The target was a STAS domain-containing protein from Bacillaceae.

Target sequence: MYKFKIDDKEKVLHITAEGFFKNNESTEFMETLYETFGSIQATEYDLIVDLIHLNVIKQNLVYRIADAFELYDELGFRNIVIVNPISILAKVQLFNIARSVHFSGTFVDSLEEWRTH

Starting nanobody, numbered sequentially rather than by an antibody scheme: EVQLVESGGGLVQPGGSLTLSCAASGFTISDSRNAWYRQAPGKKRELVAFIPSFDSQFYMDSVKGRFTISRDNAKNSVYLQMNSLRAEDTAVYYCAAFHREVKKPSWGQGTLVTVSS

Computed backbone of the complex, before any changes:
Amino acid sequence: MYKFKIDDKEKVLHITAEGFFKNNESTEFMETLYETFGSIQATEYDLIVDLIHLNVIKQNLVYRIADAFELYDELGFRNIVIVNPISILAKVQLFNIARSVHFSGTFVDSLEEWRTH
Amino acid sequence: EVQLVESGGGLVQPGGSLTLSCAASGFTISDSRNAWYRQAPGKKRELVAFIPSFDSQFYMDSVKGRFTISRDNAKNSVYLQMNSLRAEDTAVYYCAAFHREVKKPSWGQGTLVTVSS
């Protein structure tokens, strides 16, 4: 399950992804991502990607996450924040992906952690 | 050795068309994710179009409907078809390839597109 929310008042793009993604759900997610990102001036927005309830990522979908991380960096968001999954395995998967593409976004364990600093 | 060579730039009038080509050597283009970037004088490099591993093309809205990114695996090449060109499209255009097993993208040296009467 996923959700996209553009908050024009706060200049924040919120992405939430939860559970275990099948191939078709991942395709729909990527299509929505592309439509949303093509329509905004990312340099005016913070990006928050909330993955706290994301489960283990299927091996054949790991490259989609890598693609998304590189796109986040290339669009020039003011800040990029990823909320880590509770799942330890998913958290390790995301860390390895981020390292592999030299992703510059900030990982936090909760959104409250980022907001208070 | 991995190489990307751009070609097809030049001087064109507003409303005109150009096709940029990016020939890859040292790797198979279908094993990579591909992008076109542009940099106008005094501006930051910006993403124009992106082909991920799943063949769903991404475009910035400023070029959507006018530009088409494509890949020809038989020629080991990526293309950018640019139609309805405008003065603001004047820039050096760069091809980039992101191989899934390589930590850094490969870049071409750029090809200049000038849109002027």
């Amino acid at each position: 399950m996923y959700k996209f929310k553009i908050d024009d008042k706060e200049k924040v793009l919120h992405i939430t992804a939860e559970g275990f993604f099948k191939n078709n759900e991942s395709t729909e997610f990527m299509e929505t991502l592309y439509e949303t990102f093509g329509s905004i001036q990312a340099t005016e927005y913070d990006l928050i990607v909330d993955l706290i309830h994301l489960n283990v990522i299927k091996q054949n979908l790991v490259y989609r996450i890598a693609d998304a991380f590189e796109l986040y960096d290339e669009l020039g968001f003011r800040n990029i924040v990823i909320v880590n999954p509770i799942s330890i395995l998913a958290k390790v998967q995301l860390f390895n992906i981020a390292r592999s593409v030299h992703f510059s976004g900030t990982f936090v364990d909760s959104l409250e952690e980022w907001r208070t600093h | 050795e991995v190489q990307l060579v751009e070609s097809g730039g030049g001087l064109v009038q507003p409303g005109g068309s150009l096709t940029l080509s990016c020939a890859a050597s040292g790797f198979t283009i279908s094993d990579s994710r591909n992008a076109w970037y542009r940099q106008a004088p005094g501006k930051k490099r910006e993403l124009v179009a992106f082909i991920p591993s799943f063949d769903s093309q991404f475009y910035m809205d400023s070029v959507k409907g006018r530009f088409t990114i494509s890949r020809d695996n038989a020629k080991n090449s990526v293309y950018l078809q640019m139609n309805s060109l405008r003065a603001e499209d004047t820039a050096v255009y760069y091809c980039a390839a992101f191989h899934r097993e390589v930590k850094k993208p490969s870049w071409g040296q750029g090809t200049l597109v000038t849109v002027s009467s």

All structures and changes in binding described here were computed predictions, and none was measured.

The first mutant, R33A in the binder's CDR1, ranked worse than the starting design. R33 had formed a salt bridge with target E70, and with alanine there the binder could not be placed reliably. Losing a positive charge opposite an acidic residue was the likely cost.

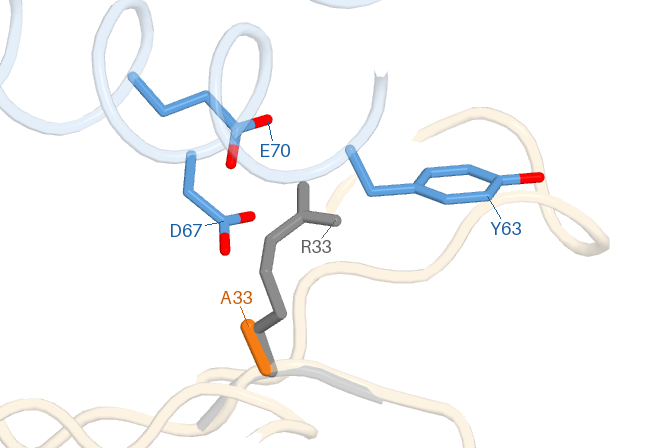
R33A overlaid on the earlier pose, with the old side chain gray, the new one orange and target Y63, D67 and E70 blue. Dashes in these pictures mark polar contacts in a single prediction; the discussion ignores those that don't recur across predictions.

F54S in CDR2 gave a large predicted gain and became the running best. The phenylalanine had made no consistent target contact, whereas serine hydrogen-bonded to target D67. Binder S56 also gained a hydrogen bond to target Y34, and binder K103 came against target H102. A small hydroxyl side chain apparently suited the nearby carboxylate better than a bulky ring did.

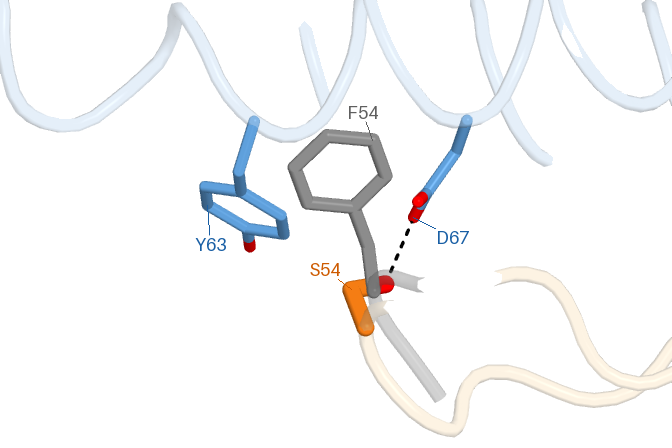
F54S near target Y63 and D67, with the old binder overlaid on the new pose.

S53T, a CDR2 edit made on top of F54S, left the ranking about level and was not kept. Both residues hydrogen-bonded to target E70 through backbone and side chain. Threonine preserved the hydroxyl, and its extra methyl group seemed to add nothing.

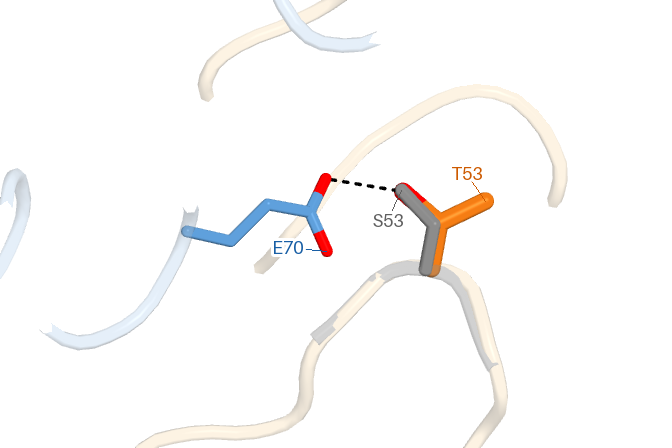
S53T beside target E70.

F50M in CDR2 also ranked about the same as the running best and was set aside. F50 had rested against target E70, L71 and E74, while methionine met target E31 and Y34 in a different pose. The tie therefore did not show that methionine could fill the ring's original place.

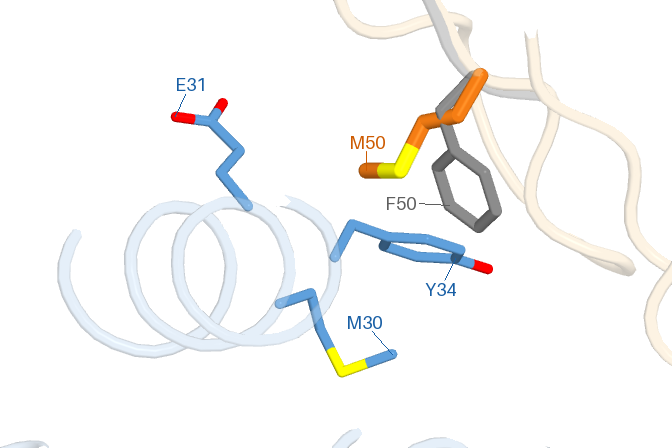
F50M near target M30, E31 and Y34, with the old binder overlaid on the new pose.

At the same position, F50L brought a large predicted loss. The ring's packing against target E70, L71 and E74 gave way to an uncertain placement of the binder. Leucine is hydrophobic too, so holding this pose probably depended on the broad, flat shape of phenylalanine.

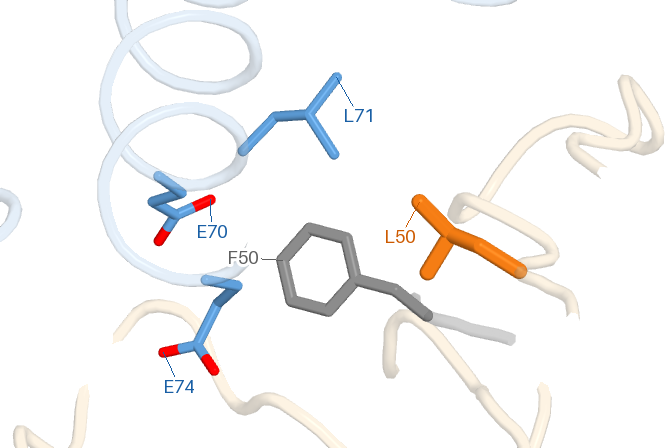
F50L beside target E70, L71 and E74.

The CDR2 mutant S56G ranked far worse. Serine had hydrogen-bonded to target Y34 and D67, and no dependable pose emerged with glycine. The edit removed the hydroxyl and may also have loosened the loop, since glycine allows more backbone conformations.

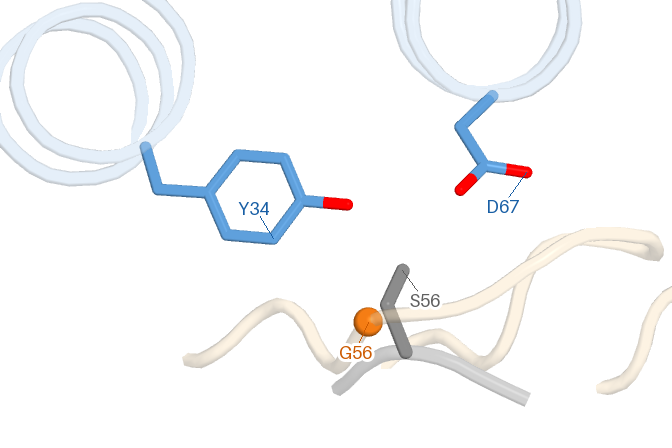
S56G overlaid on the earlier pose, near target Y34 and D67.

F58L in CDR2 produced a predicted loss. F58 had covered a largely nonpolar patch formed by target Y34, F37, G38, L71 and L75. With leucine, the binder adopted another pose, in which this residue touched target T27. The smaller side chain presumably could not span the patch as the ring had.

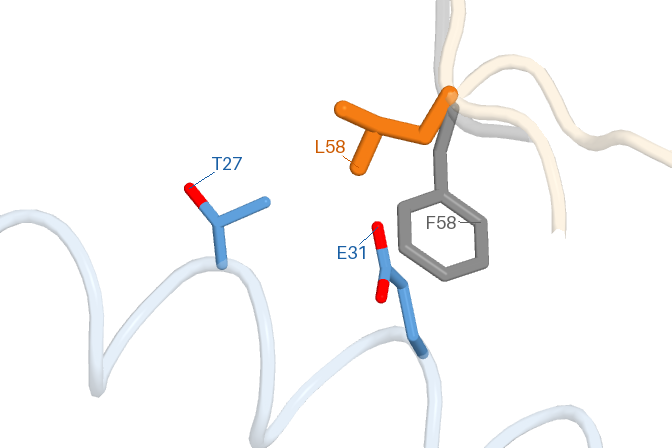
F58L near target T27 and E31, with the old binder overlaid on the new pose.

In CDR3, R100S ranked worse than the running best. Serine kept the backbone hydrogen bond to target H102 but lost arginine's packing against it. Binder F98 gained contact with target E74, while binder Y37 lost its hydrogen bond to that residue's backbone and binder L47 left target L75. The long arginine side chain may have helped to seat the binder.

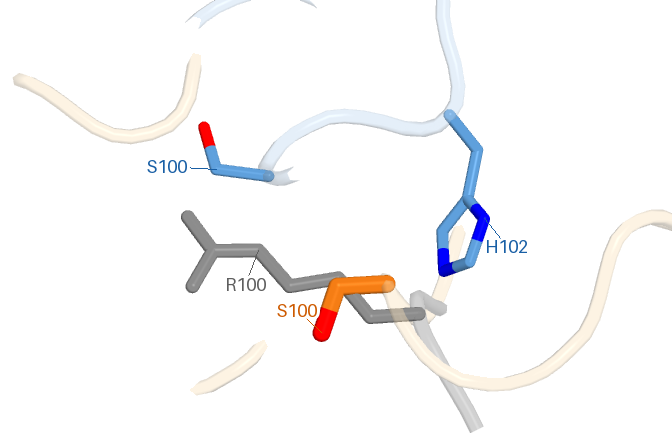
Binder edit R100S beside target S100 and H102.

A large predicted loss followed from S56L in CDR2. Leucine lay against target M30, E31 and Y34 in place of serine's hydrogen bonds to target Y34 and D67. Binder R33 switched its salt bridge from target E74 to E70, and E74 also lost its backbone hydrogen bond with binder Y37 and its packing with binder L47. A new hydrogen bond from binder S53 to target D67 and a salt bridge from binder D55 to target R64 apparently did not compensate.

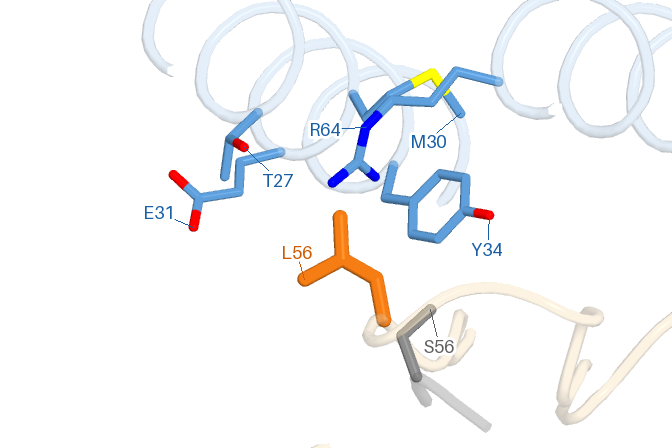
S56L near target T27, M30, E31, Y34 and R64, with the old binder overlaid on the new pose.

S56I ranked worse as well. Isoleucine touched target T27 and Y34, binder R33 again moved to target E70, binder S53 bonded to target D67, and the same contacts with target E74 disappeared. All three replacements of S56 lacked a hydroxyl, which suggested that its hydrogen bonding mattered. The contacts did not clearly explain why isoleucine cost less than leucine.

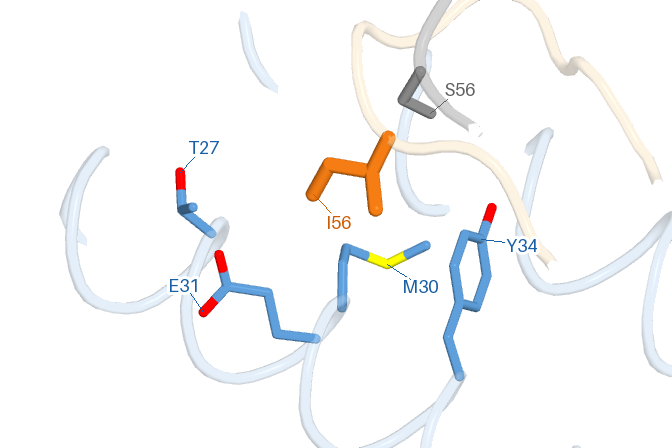
S56I near target T27, M30, E31 and Y34, with the old binder overlaid on the new pose.

K103N in CDR3 made no appreciable difference to the ranking and was not carried forward. Asparagine leaned on target H102 as lysine had, so this contact did not seem to require a positive charge.

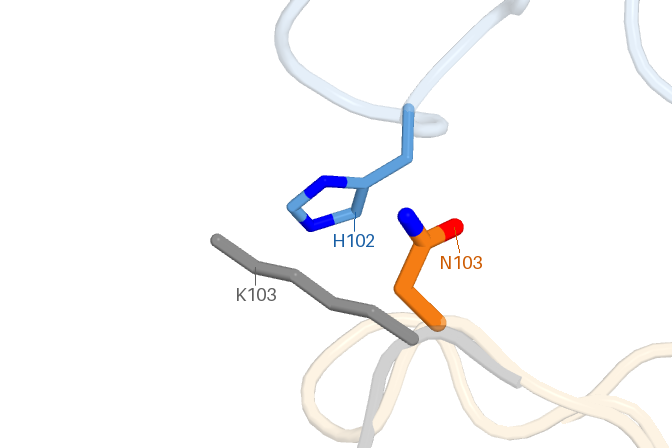
K103N beside target H102.

P52M in CDR2 ranked better and joined F54S in the running best. Proline had contacted only target D67, while methionine also reached target Y34. Its longer, flexible side chain plausibly fitted well against the aromatic ring. Binder F98 gained packing with target E74, although binder L47 and K103 lost contact with target L75 and H102, respectively. Binder S56 lost its hydrogen bond to target Y34, which was apparently dispensable in this mutant.

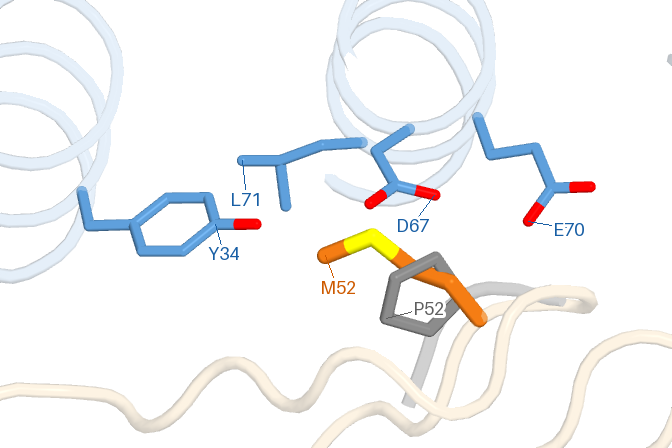
P52M among target Y34, D67, E70 and L71.

Against this running best, F50R in CDR2 showed a large predicted loss. Phenylalanine had lain across target E70, L71 and E74, and arginine yielded no well-defined complex. Despite its two glutamates, this spot seemed to favor a ring lying on the leucine and the nonpolar parts of the acidic residues.

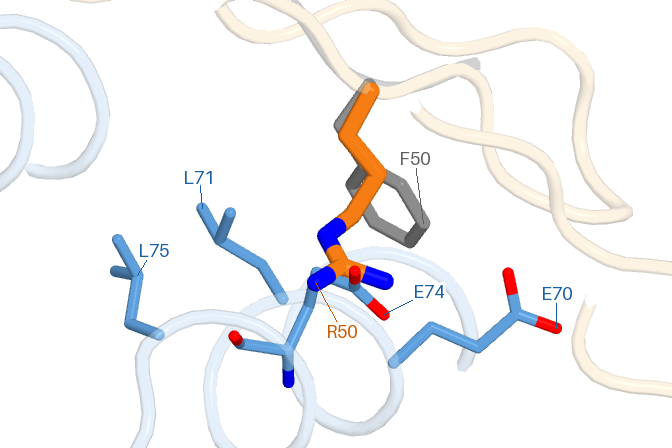
F50R overlaid on the earlier pose, near target E70, L71, E74 and L75.

The S54K mutant in CDR2 ranked far worse. Serine had supplied a hydrogen bond to target D67, and lysine left the binder's placement unresolved. Although lysine can pair with aspartate, it was probably too long here, consistent with serine also outranking the larger phenylalanine.

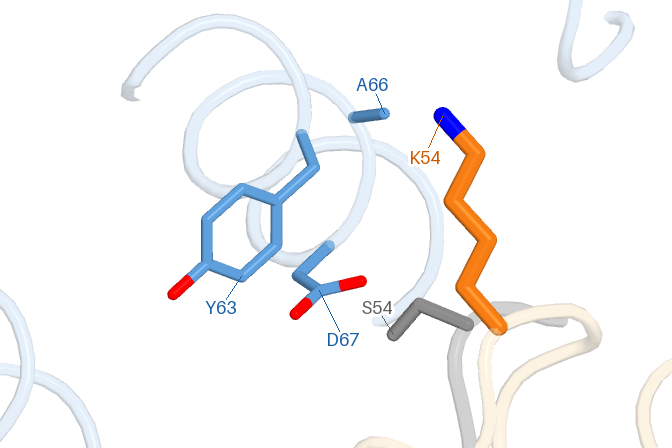
S54K overlaid on the earlier pose, near target Y63, A66 and D67.

A35R in CDR1 likewise led to a large predicted loss. Alanine had only grazed target E74, and no reliable pose was found with arginine. There may have been too little room for a long side chain, whatever its charge.

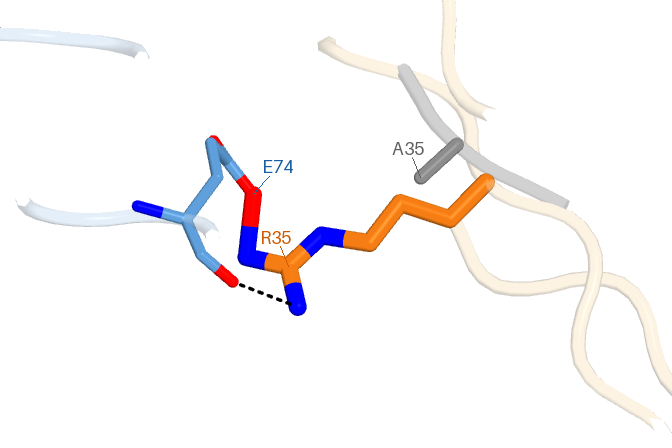
A35R beside target E74.

P105R in CDR3 gave a predicted gain and was added to the running best. Proline had made no lasting target contact, whereas arginine formed a salt bridge with target E74. Binder K103 regained contact with target H102, and binder F98 lost its packing with target E74. This position probably let a positive charge reach the glutamate without crowding the interface.

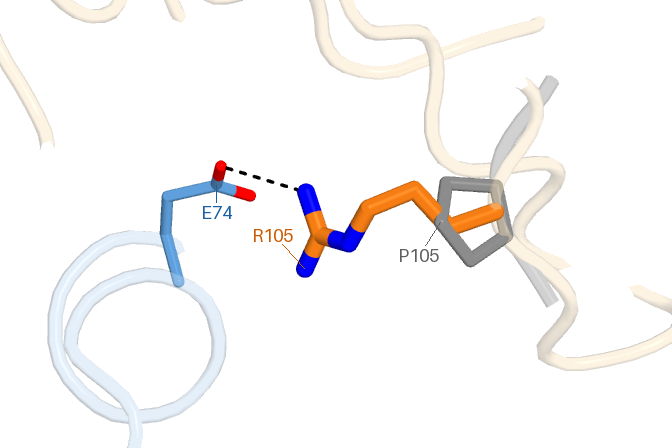
P105R beside target E74.

The best design overall was P52M/F54S/P105R, which ranked far better than the start and had a confidently predicted interface.

Final sequence: EVQLVESGGGLVQPGGSLTLSCAASGFTISDSRNAWYRQAPGKKRELVAFIMSSDSQFYMDSVKGRFTISRDNAKNSVYLQMNSLRAEDTAVYYCAAFHREVKKRSWGQGTLVTVSS

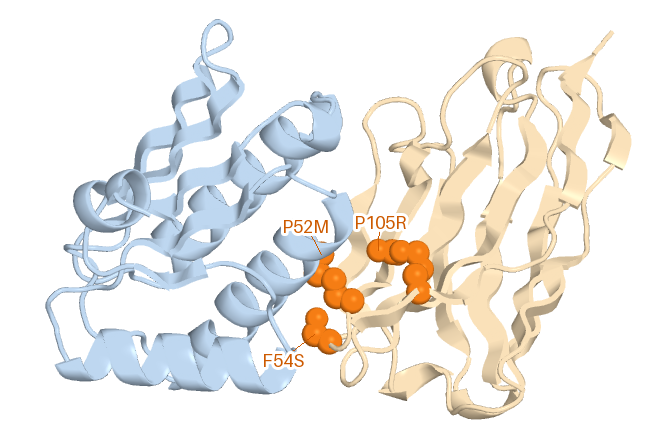
The whole final complex, with the target pale blue, the binder pale orange and the side chains of P52M/F54S/P105R as orange spheres.

The predictions favored a binder whose CDR2 combined nonpolar packing with small hydrogen-bonding residues. Aromatic F50 and F58 covered the target surface around L71, and flexible M52 reached target Y34. Hydroxyls at binder positions 53, 54 and 56 engaged target E70 and D67. Around this core, binder R33 and R105 formed salt bridges with target E74, and binder Y37 hydrogen-bonded to it. The binder's framework residues M60 and D61 met target G38, while its R100, E101 and K103 rested on target H102.

The predictions disfavored leucine in place of either CDR2 ring, removing the hydroxyl at binder position 56, and shortening binder R33 or R100. They also disfavored long, positive side chains at binder positions 35, 50 and 54, even with acidic target residues nearby. Added charge was favored at binder position 105, where it could reach a carboxylate from a previously unused site.